A tryptophan in a loop, flanked by leucines and acidic residues, marks this site on YedY, the catalytic subunit of a bacterial sulfoxide reductase. The binder is a 118-residue nanobody. Every structure and change in binding described here comes from computation, and none has been measured.

Target: MERLPPGQILTQRFPILTYGEEPEVSREAWRFALSGLVARPLTLTYEELLALPQVELTRDFHCVTRWSRLDVAWKGVRVRDLLERARPKEEAVAALVRSYGGYTTNLLLEDLLREDVILAHTLFGQPLPRERGGPVRLLVPHLYAWKSAKWVREIELLDHLELGFWERLGYHWRGDPWKEERFQEGPIPAASLRFRSRKEGP

Starting nanobody: QVQLQESGGGLVQAGGSLRLSCTTSGFTSILDIMSWFRQAPGEEREFVGRITSFNGATRYADSVKGRFTISRDNAKNTFYLQMNSLKTEDTAVYYCAAKNLFERPYYWGQGTQVTVSS

A model of the two together, with the target as the first chain:
């Protein structure tokens, strides 16, 4: 059955994998920015996020460590709806996603534009728990789970791809489970190693 | 040595069509972003459109949407700009440009003239 990507096994569990300290951000303190190569940068509070059109979707969840959980139920706001408001500039090709706590990951703009990529605040009908990325996480269900950044605070559009945290450590720059894109197979470009200079973050 | 070479420019009547080609050679890395730009006399170079080699996604400037189409032939290391319903405002030197996704500077072709007469 071709519901599982290559090298994945089915699990009924939903393991929590966190590198480093889990940030504490309350719903009241949560802020999100869509920035960079956009004509209309935007910011959202949690209340503003909840006031936008909501979608409920059920998607499979594929971890690079070889497990998949099927039929995970989420609720949130489509990132493509936010991008339509922000009006990406024509030179934008990629994004760097930033989380509270300093985590980053990169995505292609066309991956972010898929209809099932959301800022998720609800998991299985309940508020998203802190350890799973609450109050809000990015959900990118067609890529390996590390692309679904927990505690998301910013998506910055760029005219080139800058590698995020795991990608700089050798994980594949895109992470498509159906192509089994787990690890990089070449040298990491030196230009992509500079993205961490934002020490003064929020 | 890295080279991009445009061809297919020329004179065409308004309402007509023209197809530009860009042949690429000498690259040691994968070209991910393949773009067309144009520059009319006395104006800045402007973006026309691009294709991403990875998944074939395209993006176009508003002024050309619905009239221009970018495509590629990986076997020939060539990408194309199909220009339909041409207008006199489309008169410009057209440049192809390409780059690796992780690098900022484009490599540029030398340009080909497109002239649309009324």
């Amino acid at each position: 059955m071709e519901r599982l990507p290559p090298g994945q096994i089915l699990t009924q569990r939903f393991p929590i994998l966190t590198y480093g300290e889990e940030p504490e951000v309350s719903r009241e303190a949560w802020r999100f920015a869509l920035s960079g190569l956009v004509a209309r940068p935007l910011t959202l509070t949690y209340e503003e996020l909840l006031a936008l059109p909501q979608v409920e979707l059920t998607r499979d969840f594929h971890c690079v460590t070889r497990w998949s959980r099927l039929d995970v139920a989420w609720k949130g706001v489509r990132v493509r709806d936010l991008l339509e408001r922000a009006r990406p500039k024509e030179e934008a090709v990629a994004a760097l996603v930033r989380s509270y706590g300093g985590y980053t990951t990169n995505l292609l703009l066309e991956d972010l534009l898929r209809e099932d990529v959301i800022l998720a605040h609800t998991l299985f009908g309940q508020p998203l728990p802190r350890e799973r990325g609450g109050p809000v996480r990015l959900l990118v269900p067609h890529l390996y789970a590390w692309k679904s950044a927990k505690w998301v605070r910013e998506i910055e559009l760029l005219d080139h791809l800058e590698l995020g945290f795991w990608e700089r450590l050798g994980y594949h720059w895109r992470g498509d489970p159906w192509k089994e894109e787990r690890f990089q197979e070449g040298p990491i470009p030196a230009a992509s190693l500079r993205f961490r200079s934002r020490k003064e973050g929020p | 040595q890295v080279q991009l070479q445009e061809s297919g420019g020329g004179l065409v009547q308004a309402g007509g069509s023209l197809r530009l080609s860009c042949t690429t050679s000498g690259f040691t890395s994968i070209l991910d972003i393949m773009s067309w730009f144009r520059q009319a006399p006395g104006e800045e170079r402007e973006f026309v459109g691009r294709i991403t080699s990875f998944n074939g996604a395209t993006r176009y400037a508003d002024s050309v949407k619905g009239r221009f189409t970018i495509s590629r032939d990986n076997a020939k290391n060539t990408f194309y700009l199909q220009m339909n319903s041409l207008k006199t405002e489309d008169t410009a030197v057209y440049y192809c440009a390409a780059k690796n996704l992780f690098e900022r500077p484009y490599y540029w072709g030398q340009g080909t003239q497109v002239t649309v007469s009324s």

Numbering is sequential along each chain, with no antibody scheme. At the start, binder F54, L101 and F102 cover a hydrophobic patch that includes target L108, L161 and W173. Binder R50 and K99 hydrogen-bond to target backbone, while binder N55 and R104 meet target E110 and D159, respectively. Each trial edits the reference, meaning the best design so far.

## Trial 1

Q: Binder T52 grazes target E110, F54 rests on target L108 and W173, and F102 on target L161, L163, W173 and P189. What do T52D, F54I and F102W do?

A: Predicted binding is greatly reduced, and the edits are dropped. No reliable pose emerges. Aspartate may repel target E110, or tryptophan may fit poorly, but neither effect is isolated.

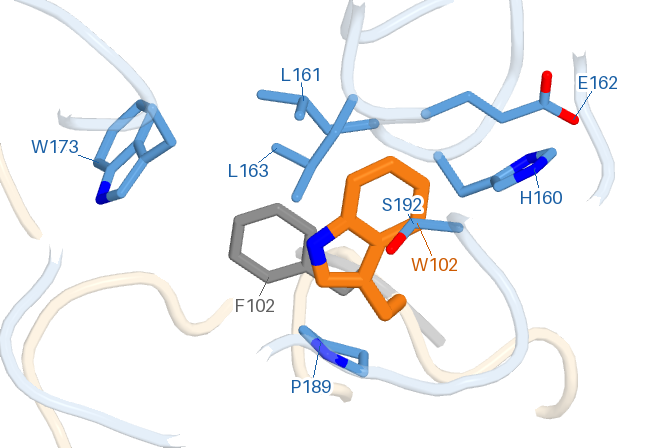
F102W is laid onto the reference pose near target L161 and W173, with the old side chain gray, the new orange and target residues blue. Dashes in these pictures mark polar contacts in a single prediction; the text counts only contacts that most of the models share.

## Trial 2

Q: Binder R50 hydrogen-bonds to the backbone of target E90 and A92, and L101 contacts target L108, L161 and W173. How do R50Q and L101I fare?

A: The pair is predicted to be harmful, so the reference stays. The pose is uncertain, though glutamine may be too short to replace arginine's bonds.

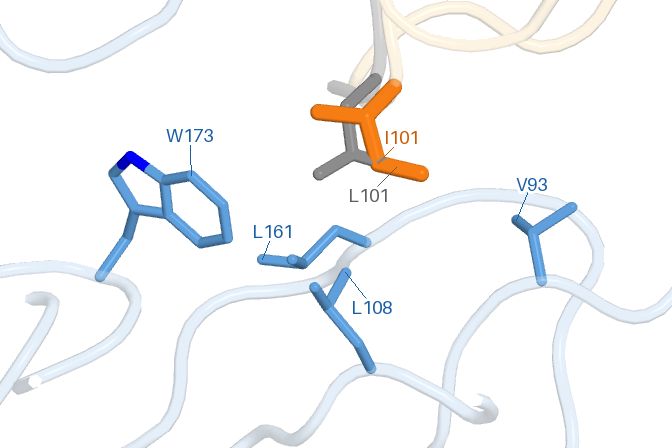
L101I is shown with target V93, L108, L161 and W173.

## Trial 3

Q: Binder R59 skims the target loop around K89, K99 bonds to target D159's backbone, and R104 forms a salt bridge with that aspartate. What follows from R59K, K99Y and R104H?

A: The variant is far inferior by the score and is discarded. It cannot be placed confidently. Tyrosine may fail to reproduce lysine's backbone bond.

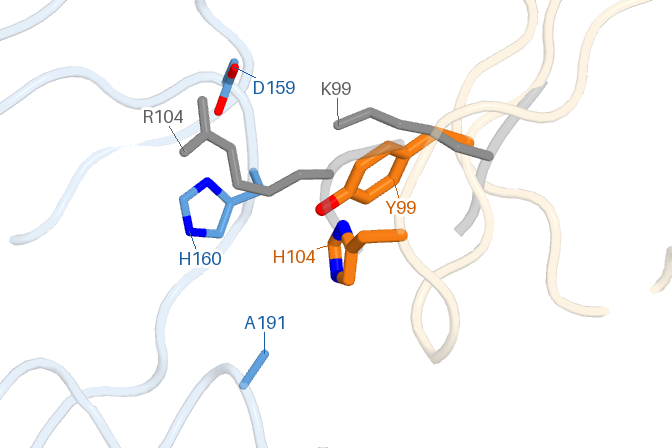
R104H and K99Y are laid onto the reference pose beside target D159 and H160.

## Trial 4

Q: Binder T52 brushes target E110, N55 hydrogen-bonds to it, and R104 meets target D159 and H160. What about T52K, N55K and R104H?

A: They are predicted to destabilize the complex severely and are not kept. No dependable structure explains this. Lysines complement glutamate's charge but may be too long here.

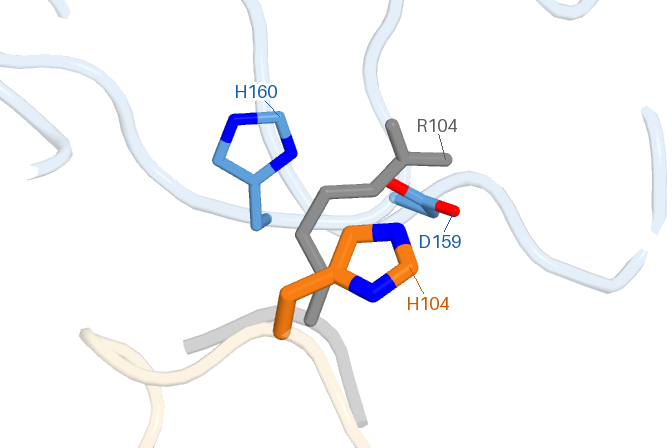
R104H is overlaid on the reference pose near target D159 and H160.

## Trial 5

Q: Binder F54 lies against target L108 and W173, and R104 pairs with target D159. What happens with F54D and R104S?

A: Predicted binding is essentially unchanged, and the reference stays. The pose shifts. Binder D54 keeps touching target W173 and forms a salt bridge with target R174, despite sitting near E110's like charge. Binder S104 hydrogen-bonds to target D159 and H160. The new bonds may offset the lost contacts.

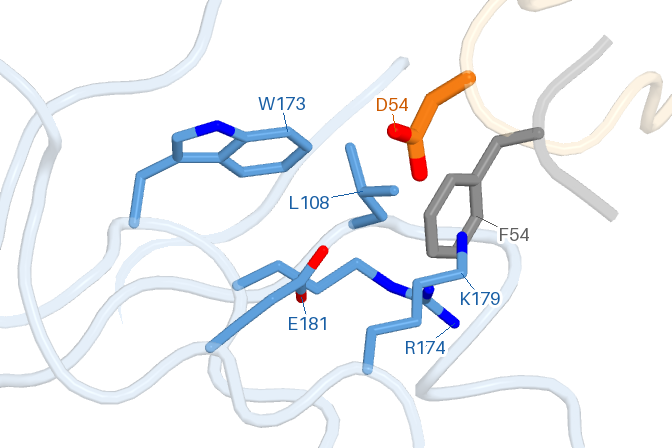
F54D appears with target L108, W173 and R174.

## Trial 6

Q: Binder M34 has no lasting target contact, while N55 hydrogen-bonds to target E110. What do M34Y and N55S bring?

A: Predicted binding is improved, and both edits enter the reference. Binder S55 keeps the bond, F54 gains packing against target E110, and Y34 makes no steady contact. The shorter serine may let CDR2 settle closer.

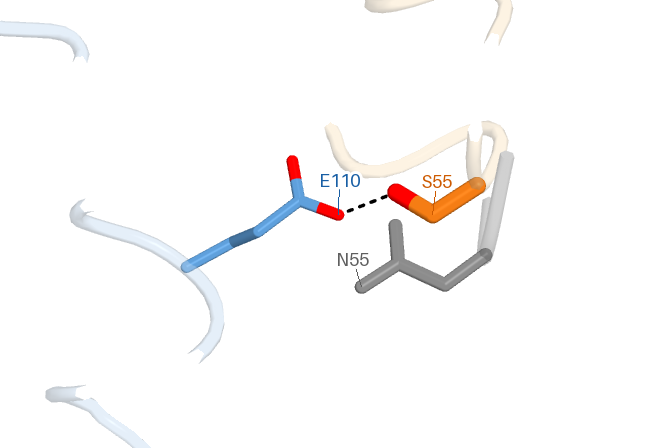
N55S is shown beside target E110.

## Trial 7

Q: Binder K99 bonds to target D159's backbone, F102 contacts target L161, W173 and S192, and E103 grazes target H160. How do K99L, F102M and E103V fare?

A: They are predicted to be very harmful and are dropped. The pose is unresolved, but losing both a hydrogen-bond donor and an aromatic ring is a plausible cause.

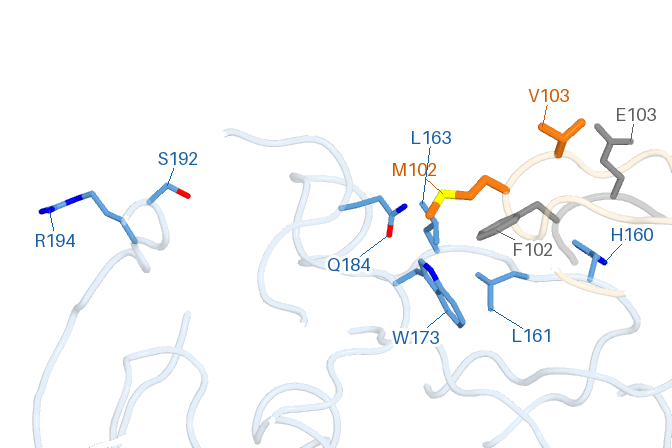
F102M and E103V appear with target H160, L161, W173 and S192.

## Trial 8

Q: Binder I30 has no steady partner. L101 contacts target L108, L161 and W173, sharing a backbone hydrogen bond with L161. What results from I30S and L101I?

A: The variant is superior by the score and becomes the reference. Binder I101 keeps the backbone bond and trades target W173 for V93. Binder S55 gains a backbone hydrogen bond with target E110, although R104 loses its salt bridge. Isoleucine's branching may fit better, which suggests R50Q was the liability in trial 2.

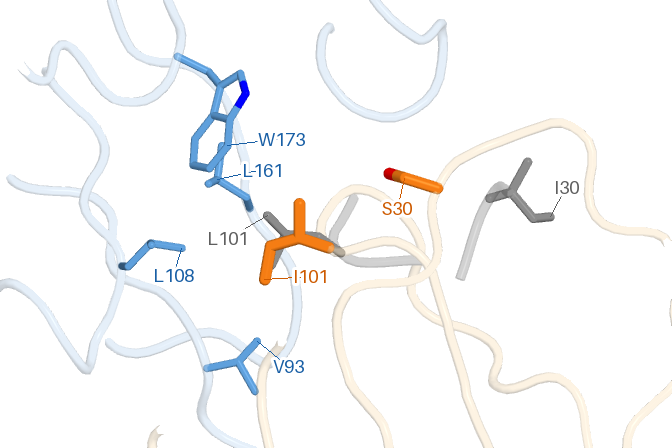
L101I and I30S are shown with target V93, L108, L161 and W173.

## Trial 9

Q: Binder I33 rests on target V93, and S55 hydrogen-bonds to target E110. What do I33V and S55T change?

A: They are predicted to be harmless, but the reference stays. Binder V33 only brushes target V93, while T55 keeps serine's bonds and adds packing on target E110. Either small hydroxyl side chain seems to suit this glutamate.

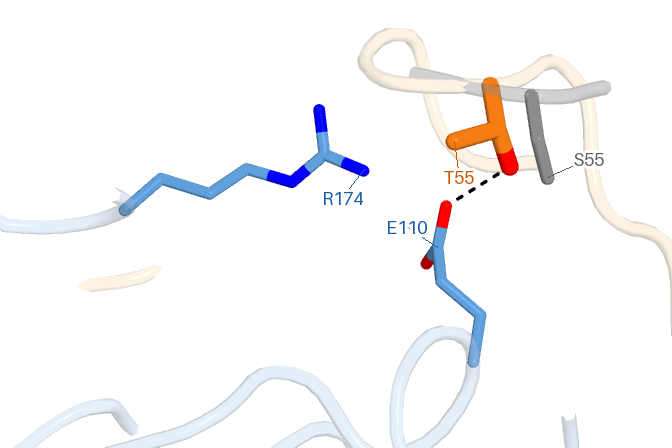
S55T appears with target E110 and R174.

## Trial 10

Q: Binder T52 and S55 both now hydrogen-bond to target E110. What is the effect of T52L and S55N?

A: Predicted binding is sharply reduced, and neither edit is kept. Both new residues merely graze target E110, and binder F54, I101 and F102 each lose some packing. Leucine lacks a hydroxyl and asparagine is longer than serine, which probably undoes the bonding around the glutamate.

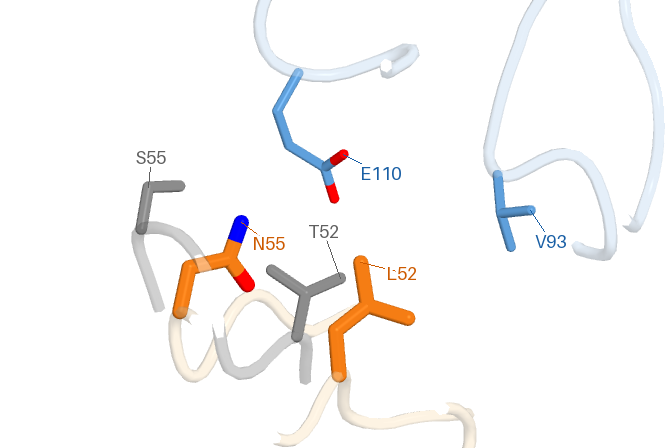
S55N and T52L are shown near target V93 and E110.

## Trial 11

Q: Binder T52 bonds to target E110, and I101 sits against target V93, L108 and L161. What about T52L with I101L?

A: The variant is far inferior by the score and is set aside. Binder L101 regains target W173, but target E110 loses its bond from position 52, its backbone bond with binder S55 and its packing with F54. T52L, shared with trial 10, is the likelier cause.

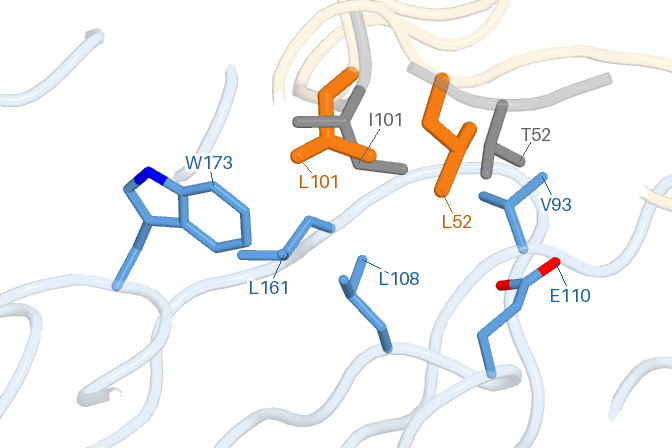
I101L and T52L appear with target V93, E110 and W173.

## Trial 12

Q: Binder A57 touches target E110, and F102 contacts target L161, L163, W173, P189 and S192. How do A57Q and F102L fare?

A: They are predicted to destabilize the complex greatly and are dropped. Binder Q57 still touches target E110, while L102 keeps every partner except target W173. Aromatic contact with the tryptophan may matter, though glutamine's bulk could contribute.

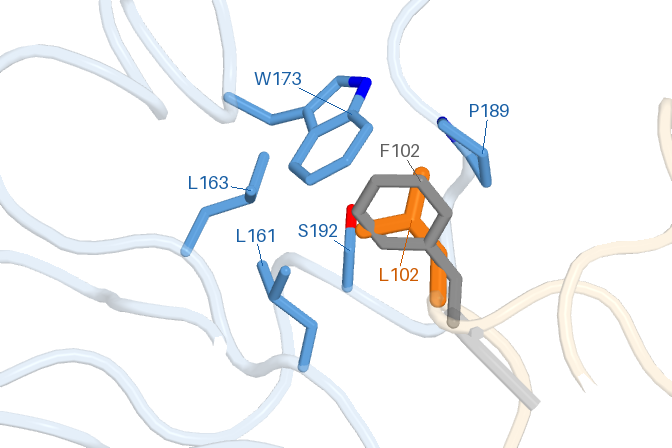
F102L is shown among target L161, L163, W173, P189 and S192.

## Trial 13

Q: Binder A57 lies against target E110, and I101 against target V93, L108 and L161. What follows from A57Y and I101E?

A: The pair is predicted to be very harmful, so the reference stands. No trustworthy pose results. Burying a charge among hydrophobic residues is probably costly, and tyrosine may crowd target E110.

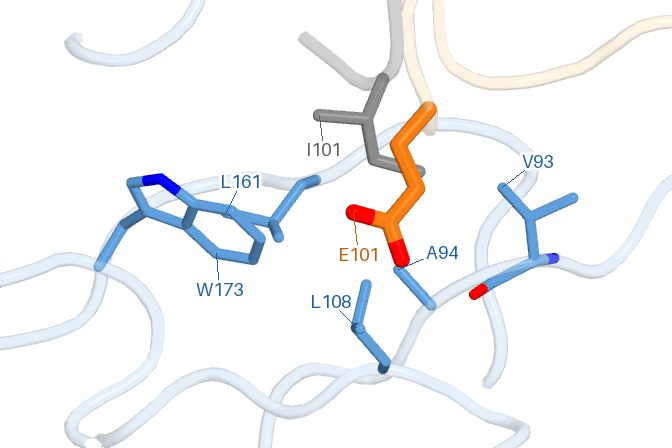
I101E is laid onto the reference pose among target V93, L108 and L161.

## Trial 14

Q: Binder I33 contacts target V93, while N100 and P105 have no steady target partners. What do I33V, N100S and P105G do?

A: Together they are predicted to be helpful and join the reference. Binder V33 only skims target V93, S100 and G105 make no lasting contact, and F102 loses target L163. These contacts do not explain the gain.

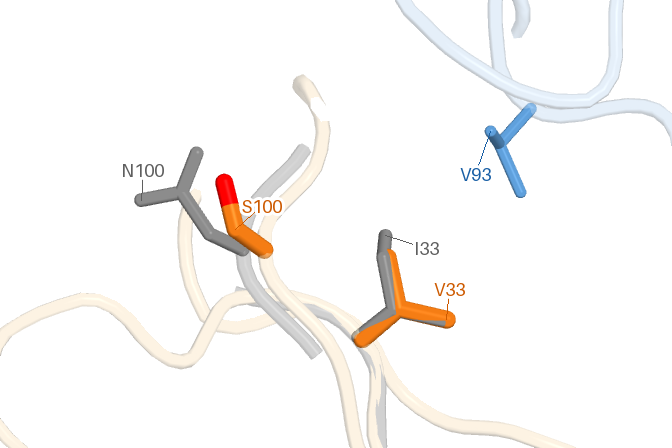
I33V and N100S appear with target V93.

## Trial 15

Q: Binder S55 hydrogen-bonds to target E110, and K99 to target D159's backbone. What happens with S55N and K99R?

A: Predicted binding is much reduced, and the edits are discarded. Binder R99 keeps lysine's bond. N55 still bonds to target E110, but the backbone bond there disappears, as does binder F54's packing on that glutamate. Asparagine again seems the poorer fit.

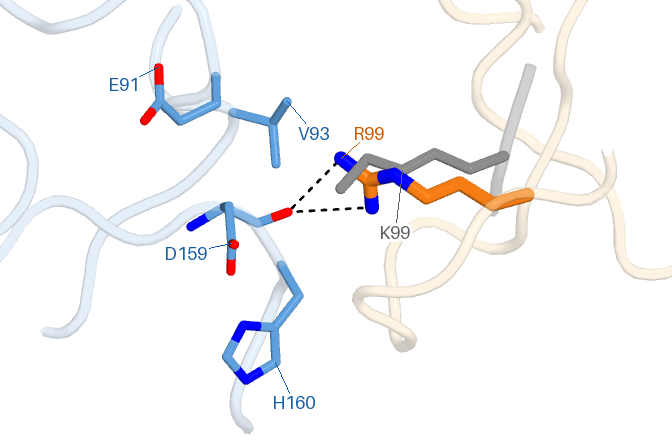
K99R is shown near target D159 and H160.

## Trial 16

Q: Binder R50 bonds to target backbone at E90 and A92, R59 now does so at P88 and K89, and E103 grazes target D159 and H160. How do R50K, R59F and E103A fare?

A: The variant is inferior by the score and is not kept. Binder K50 retains the bonds but loses packing on target V93, F59 loses arginine's bonds, and A103 still only grazes. A looser hold on this target loop is the likely cost.

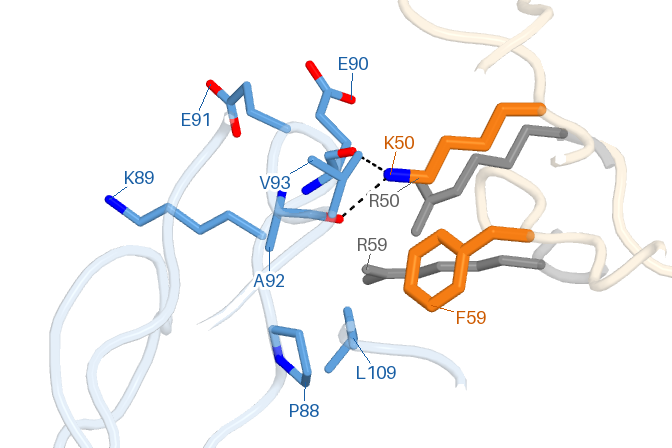
R50K and R59F appear with target P88 through V93.

## The resulting design

The best design comes from trial 14 and is far superior to the start by the score. It carries I30S, I33V, M34Y, N55S, N100S, L101I and P105G, and its interface is predicted with confidence.

Final nanobody: QVQLQESGGGLVQAGGSLRLSCTTSGFTSSLDVYSWFRQAPGEEREFVGRITSFSGATRYADSVKGRFTISRDNAKNTFYLQMNSLKTEDTAVYYCAAKSIFERGYYWGQGTQVTVSS

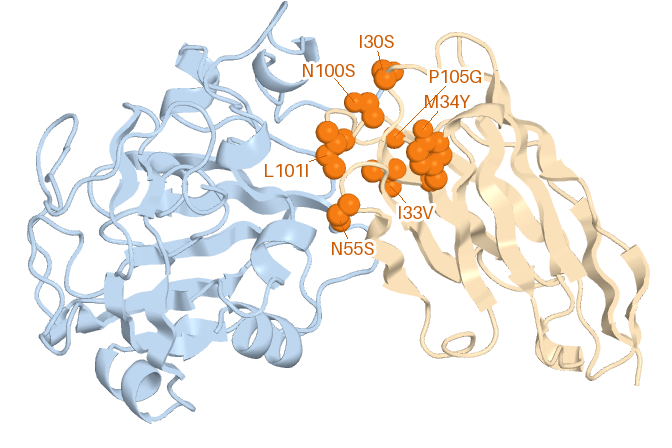
The final complex is shown with the target pale blue, the binder pale orange and side chains that differ from the start as orange spheres.

The predictions favor small residues around target E110: hydroxyls at binder T52 and S55 (or T55), with A57 alongside. On the hydrophobic patch they favor isoleucine at binder 101, backbone-bonded to target L161, and phenylalanine at 102 against target W173. Long hydrogen-bond donors at binder R50, R59 and K99 hold the backbone of the target's loops. Binder F54 and R104 add contacts but tolerate at least one joint replacement.

Most edits come in groups, so individual blame remains an inference. Still, the predictions disfavor leucine or charge at binder 52, asparagine or lysine at 55, bulk at 57, charge at 101, replacing F102, and removing the side chains that bond to target backbone.